# Mutating a minibinder against a Planctomycetota molybdenum cofactor carrier

Target, a molybdenum cofactor carrier from Planctomycetota: MPNSASQTTDAFVPHWIISGGQTGVDRGALDAAIALDLPHGGWCPAGRIAEDGRIPDRYLLQEHASRHYPDRTEQNVIDTDATLILYRDKISGGTALTKRICKRESRPCLAADLASPKTAAQRIRTWLDKTRPTNLNVAGPRESNSPGIGEQTRQMLTHIFRGGGGDIQSSLF

Starting binder, 71 residues: MKTLAEIYFDEKGIINEKGFEEFKKKSKKEQWIIMFLLWPDMKKYFEKKGFSKKEIKEKWIEFYEKLKKEQ

In silico complex, binder last:
Amino acid sequence: MPNSASQTTDAFVPHWIISGGQTGVDRGALDAAIALDLPHGGWCPAGRIAEDGRIPDRYLLQEHASRHYPDRTEQNVIDTDATLILYRDKISGGTALTKRICKRESRPCLAADLASPKTAAQRIRTWLDKTRPTNLNVAGPRESNSPGIGEQTRQMLTHIFRGGGGDIQSSLF
Amino acid sequence: MKTLAEIYFDEKGIINEKGFEEFKKKSKKEQWIIMFLLWPDMKKYFEKKGFSKKEIKEKWIEFYEKLKKEQ
């Protein structure tokens, strides 16, 4: 059976999109949600800290009591039904921490490699349709560690949250 | 002090209309932050009351849909 958008009436989309507000994957996920008029949120560090400065107010995030990235990362995993990790080529650093927290907390977790965008989109589509999380935490590297990944995330999740799957235009990545 | 679930729902999972009317007066930012925090709080509160995860999700969706309808 084709895995394209042929089942758009059954294509699950989470009700709430969550991230920590960092550059890169976090920001791309929030930007995709905003562009699609989907609710978004999440925990950010005290002071709204990110590598590019203060997180802009249009991202409706709650400040954690801690200014340390790992503390709000853990809270975002705990307070959501599932975590989608987007990365390019290799998982390391804070993205690896997120994956370990998901395992420790027994939270559904998918890690999808944007270096293979058709495969990633197909895996994400299948996983969302099976897991059906009410709110979805999205995590991955910051922009400085994977240049271009914020925009790749925005394009991937815009496609997915419109009901798309493996039919994604890989030339956009 | 009441949790978010206790402010917005009674013990049977029916929306607390007084709480909801106060919720509608809050800014959009406050409403969305509350909606985000309400979900894990409702799971914790209503699971202790014997509600299934499906039932709790339906009540959370009902609250969100009521906000959209009455905005």

The site combined a largely nonpolar surface (target W16, I18, P39, G42, W43 and L60) with a polar edge bearing target D79 and D81. From binder helix 2, W32, M35, F36 and L37 covered the nonpolar part, while W39 and K43 made polar contacts with target D81. From binder helix 3, K57, W60, I61 and Y64 lay against the region around target H15, W16 and T134.

All structures and binding effects were computed rather than measured, with a model scoring each interface. Every variant was made from the parent sequence, the best design up to that point, and compared with it.

## Variant 1: K43R+K57P+Y64L

K43R+K57P+Y64L was predicted to weaken binding. Binder R43 kept the salt bridge to target D81 and added hydrogen bonds to the backbone of target I78 and T80, but sat near the positive target R107. In helix 3, P57 nearly lost contact with target T134, and L64 met target H15 where the tyrosine had covered target W16 and P39. A proline within a helix and the loss of an aromatic ring were both plausible costs, though neither was tested alone.

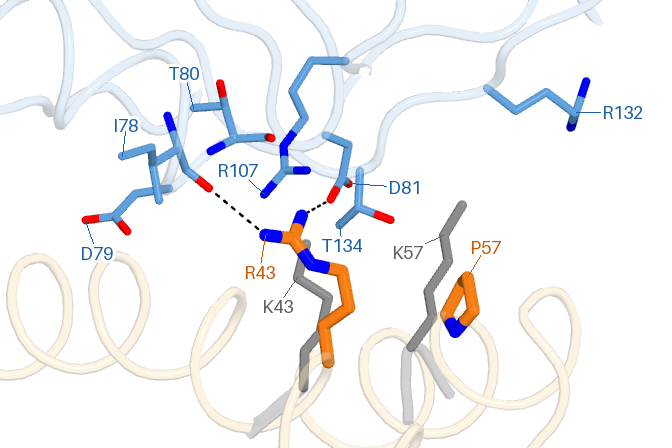
K43R and K57P near target D81, R107 and T134, with old side chains in gray, new ones in orange and target residues in blue. Here and below, any dashes link polar atoms that lie close in one sampled model; the text follows the consensus of the predictions, so the two can differ.

## Variant 2: I61V

I61V left predicted binding about the same and was not kept. Shortening this helix 3 side chain reduced its packing on target H15 to a glancing contact, while binder K28 gained a salt bridge to target D37 and binder W32 reached target L38. Either the lost packing mattered little or these gains offset it.

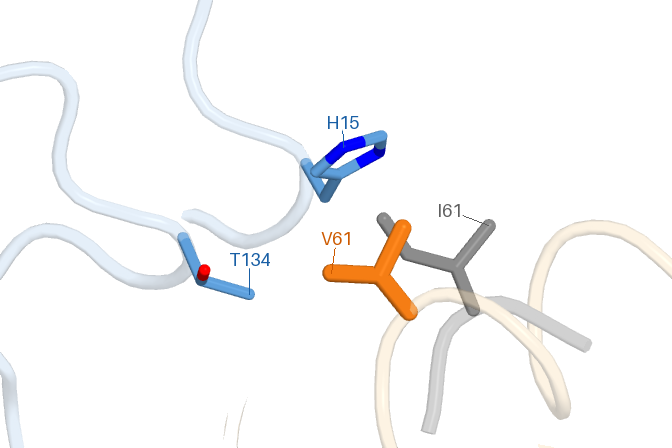
I61V beside target H15 and T134.

## Variant 3: I33L+F36G+K57V

By the score, I33L+F36G+K57V was far inferior. The model could not place the binder reliably, so no new contacts could be read. In the parent sequence, I33 had rested on target Q62, K57 on target T134, and F36 on target I18, G42 and W43. Glycine removes that ring entirely and tends to loosen a helix, making it a likely contributor, although the other mutations may have shared the cost.

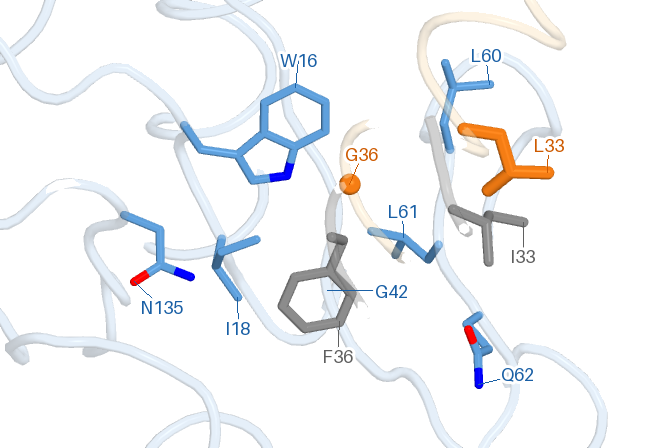
F36G and I33L with target W16, I18, G42 and Q62.

## Variant 4: W60R

W60R was predicted to diminish binding sharply. The helix 3 tryptophan had lain against target H15, W16 and T134, and with arginine there was no dependable model of the complex. A flexible, charged side chain was probably a poor substitute for the broad indole ring.

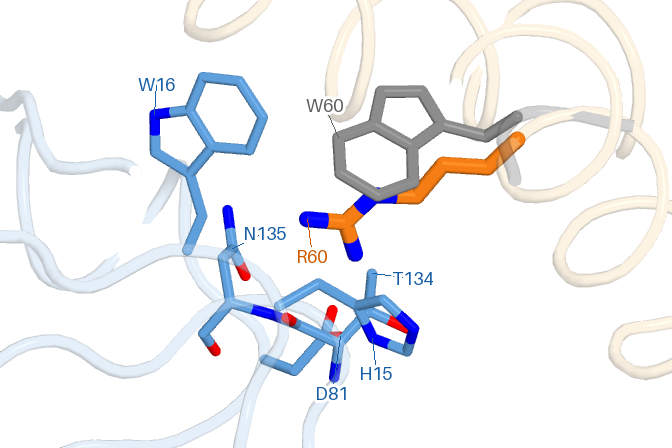
W60R laid onto the pose of the parent sequence, near target H15, W16 and T134.

## Variant 5: F36S

F36S was inferior by the score. Serine touched target W16 but gave up the ring's packing on target I18, G42 and W43. This single mutation suggested that a small polar residue could not fill the nonpolar space facing helix 2.

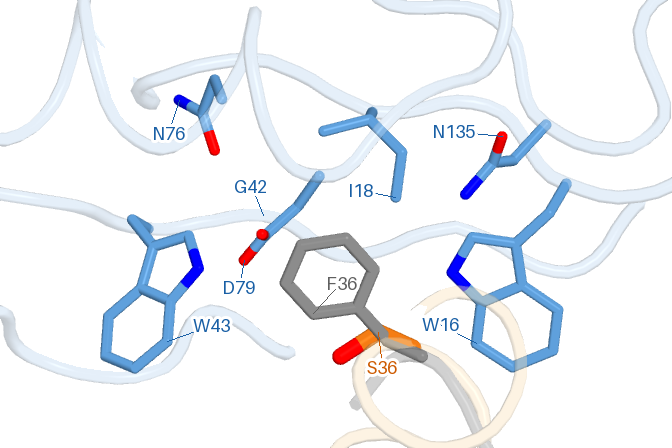
F36S among target W16, I18, G42 and W43.

## Variant 6: K29A+I33M+P40V

K29A+I33M+P40V, all in helix 2, was predicted to strengthen binding and became the parent sequence. A29 still touched target L60 but no longer put a positive charge beside target R48. M33 lay on target L60 instead of target Q62, and V40 added target W43 to the proline's contact with target D79.

The binder also shifted. Its K28 paired with target D37, its W32 reached target L38 and its L37 reached target Q62, while its W39 let go of target D81 and T134. Less charge repulsion, better packing and a more regular helix without proline could each have helped, and their shares could not be separated.

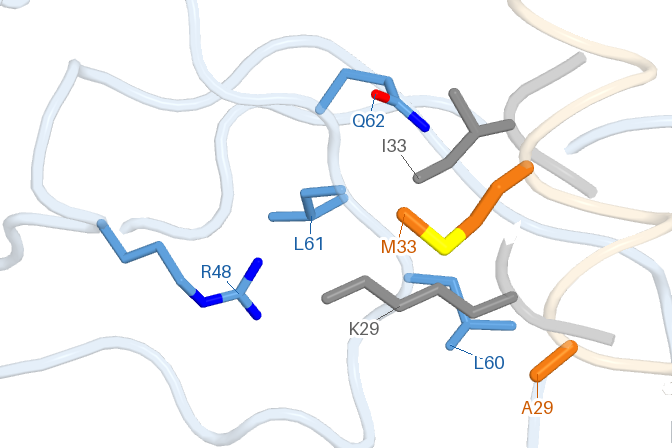
I33M and K29A near target R48, L60 and Q62.

## Variant 7: F36Y

A large weakening of binding was predicted for F36Y. The bound arrangement became too uncertain to interpret, although tyrosine adds only a hydroxyl. The space around target I18, G42 and W43 may have lacked the room or the hydrogen-bond partner that a buried hydroxyl needs.

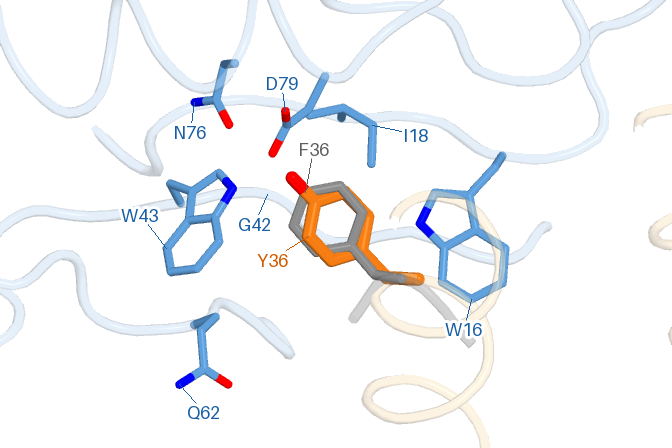
F36Y with target I18, G42, W43 and D79.

## Variant 8: K28E

K28E was far inferior to the parent sequence by the score. The helix 2 lysine had formed a salt bridge with target D37, whereas glutamate found no lasting partner. Reversing the charge presumably turned an attraction into a repulsion.

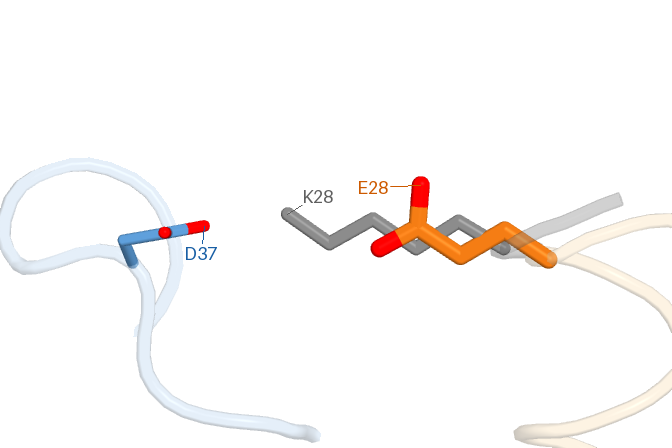
K28E and target D37.

## Variant 9: M35F+F36Y+L37Q

M35F+F36Y+L37Q was predicted to diminish binding greatly, and the model settled on no trustworthy placement. Binder M35 had packed against target W16, and binder L37 against target W43 and Q62. F36Y had already caused a large drop alone, so little could be learned about the bulkier F35 or the more polar Q37.

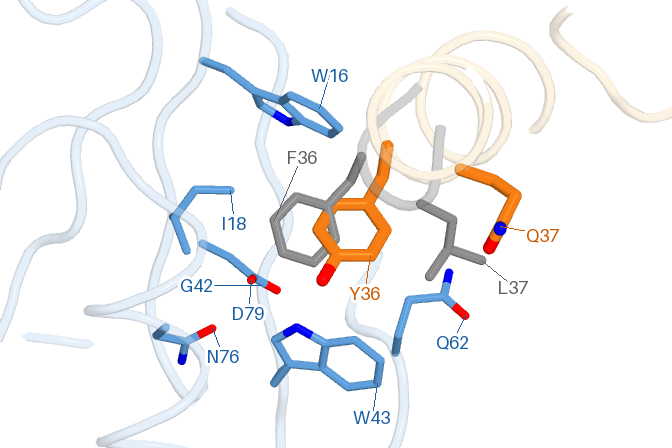
F36Y and L37Q near target I18, W43 and Q62.

## Variant 10: K53Y

K53Y was predicted to boost binding and was carried forward with K29A+I33M+P40V as the parent sequence. In helix 3, the lysine had sat close to the like-charged target R107. Tyrosine removed that charge and formed a hydrogen bond to target D81. The gain belonged to this one mutation, probably through relieved repulsion, the new bond or both.

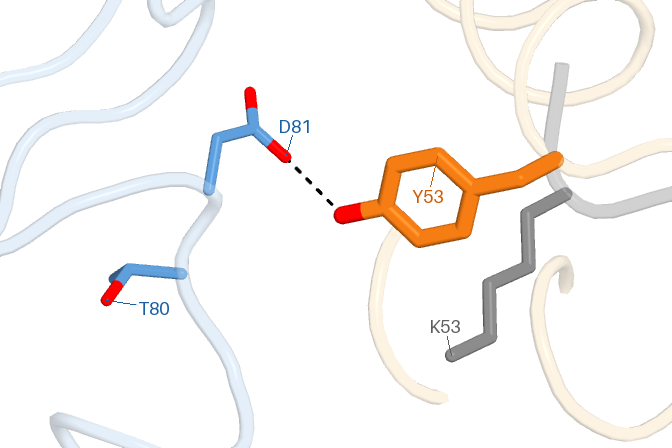
K53Y beside target T80 and D81.

## Variant 11: M35V

By the score, M35V was far inferior. Valine still touched target W16, but binder W32, M33 and L37 lost their respective contacts with target L38, L60 and Q62. New contacts, including a hydrogen bond from binder W39 to target D81, did not compensate. The short, β-branched valine, less suited to a helix than methionine, may have changed how helix 2 was seated.

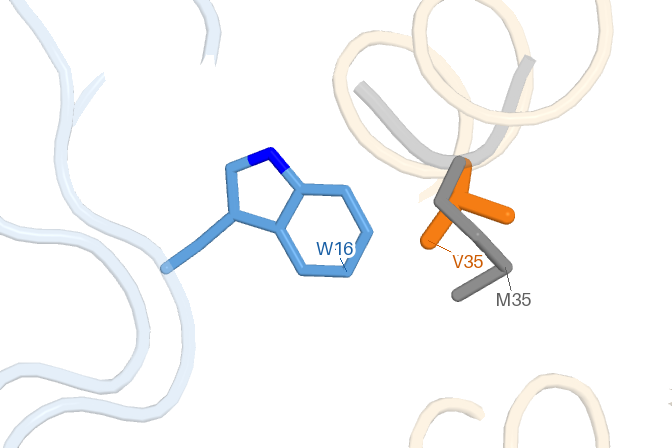
M35V against target W16.

## Variant 12: K28E

K28E, now in the parent sequence carrying Y53, was predicted to weaken binding. The salt bridge to target D37 again disappeared, and glutamate made no stable contact in its place. The penalty was smaller than before, but both backgrounds favored the lysine.

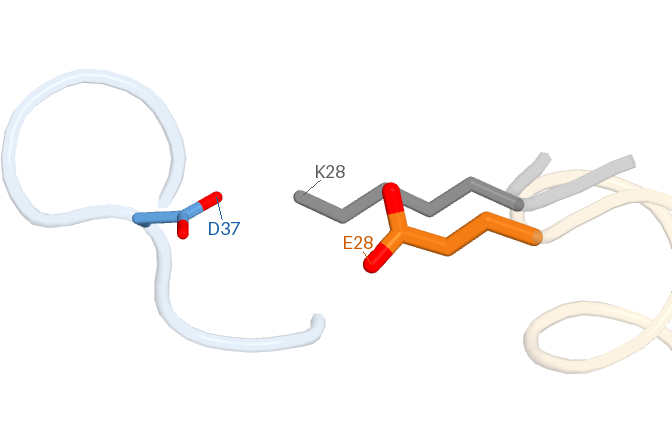
K28E shown with target D37.

## Variant 13: A29K+E47K+W60R

A29K+E47K+W60R was inferior by the score. Binder position 29 stayed on target L60, and position 47 had no persistent contact with either charge. R60 exchanged the tryptophan's packing on target W16 and T134 for a salt bridge to target D81 and a hydrogen bond to target T134. In line with W60R alone, polar contacts seemed not to replace the ring, though the two lysines could also have contributed.

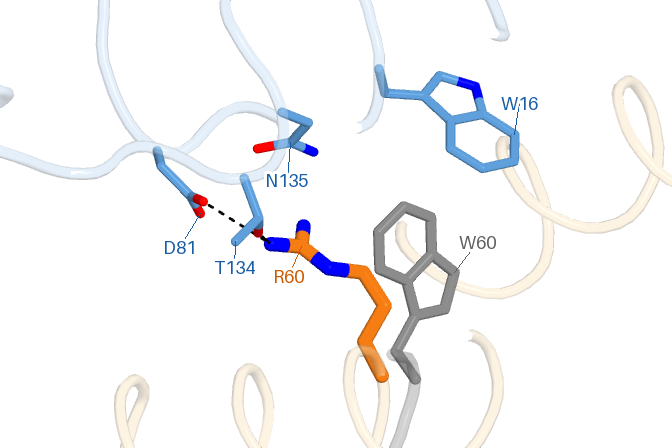
W60R near target W16, D81 and T134.

## Variant 14: A29K+W60R+I61V

Binding was predicted to diminish with A29K+W60R+I61V. K29 remained on target L60, R60 again left target W16 for target D81, and V61 touched target H15 instead of target T134. Binder K57 gained a hydrogen bond to the backbone of target R132, but binder W39 and K43 lost their polar links to the target I78 and D79 segment. The missing tryptophan was again a plausible cause, without being isolated.

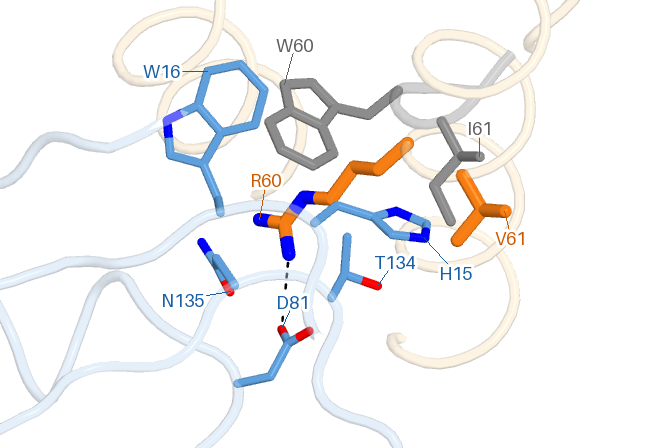
W60R and I61V with target H15, W16, D81 and T134.

## Variant 15: W60V

W60V was predicted to weaken binding. Valine only grazed target W16 and no longer packed against target T134. Binder W32 also lost contact with target W16, and binder K43 its salt bridge to target D79. Since both a charged and a small nonpolar replacement fell short, the size and flat shape of tryptophan appeared to matter.

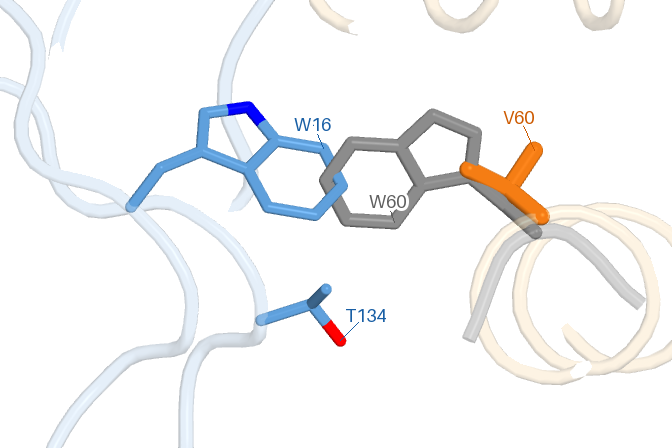
W60V beside target W16 and T134.

## Variant 16: A29D+F36Y+E65N

A29D+F36Y+E65N was far inferior by the score. D29 stayed on target L60, and N65 in helix 3 lost the glutamate's faint contact with target H15. Y36 kept target I18, G42 and W43 and traded target D79 for target W16. These modest changes did not explain so large a drop, although every variant containing F36Y had fared similarly.

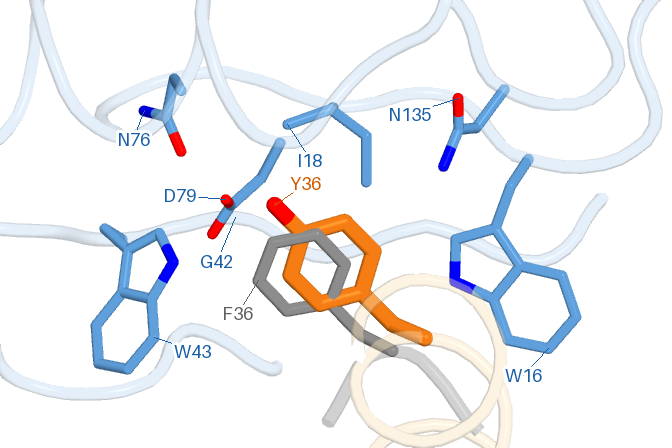
F36Y among target W16, I18, G42, W43 and D79.

## The resulting design

The best design was variant 10, carrying K29A+I33M+P40V+K53Y. It was far superior to the starting binder by the score, and its interface was predicted with confidence.

Final sequence: MKTLAEIYFDEKGIINEKGFEEFKKKSKAEQWMIMFLLWVDMKKYFEKKGFSYKEIKEKWIEFYEKLKKEQ

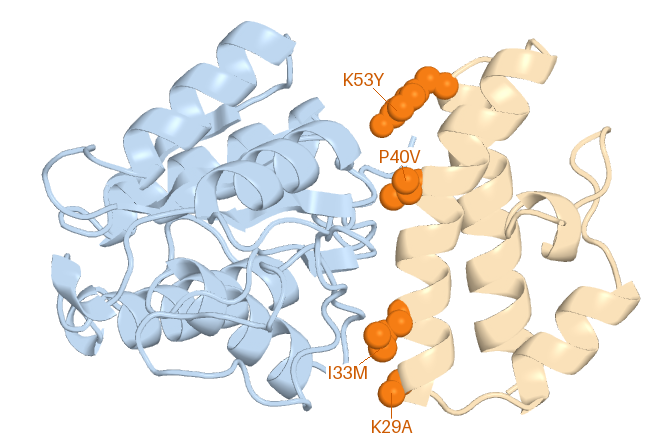
The whole final complex, with the target in pale blue, the binder in pale orange and the side chains that differ from the start as orange spheres.

## What the predictions favored for this target

The predictions favored large nonpolar side chains at the core of the interface: binder F36 on target I18, G42 and W43, binder W60 on target W16 and T134, and binder M35 on target W16. Single mutations supported each of these choices. Binder W32, L37 and Y64 extended the packing but were never tested individually, while binder position 61 tolerated valine in the starting design.

Around that core, the predictions favored matching the target's charges, with a lysine at binder position 28 for target D37 and a neutral hydrogen-bond donor, tyrosine, at position 53 for target D81. In the final model, binder K43 and K57 also paired with target D79 and D81, respectively. The nonpolar binder residues A29, M33 and V40 were favored as a set.

The changes to avoid, by these predictions, were shrinking binder F36 or adding a hydroxyl to it, replacing W60 with arginine or valine, shortening M35 to valine, and reversing the charge of K28. Added polar contacts did not rescue any variant that had given up an aromatic ring at the interface.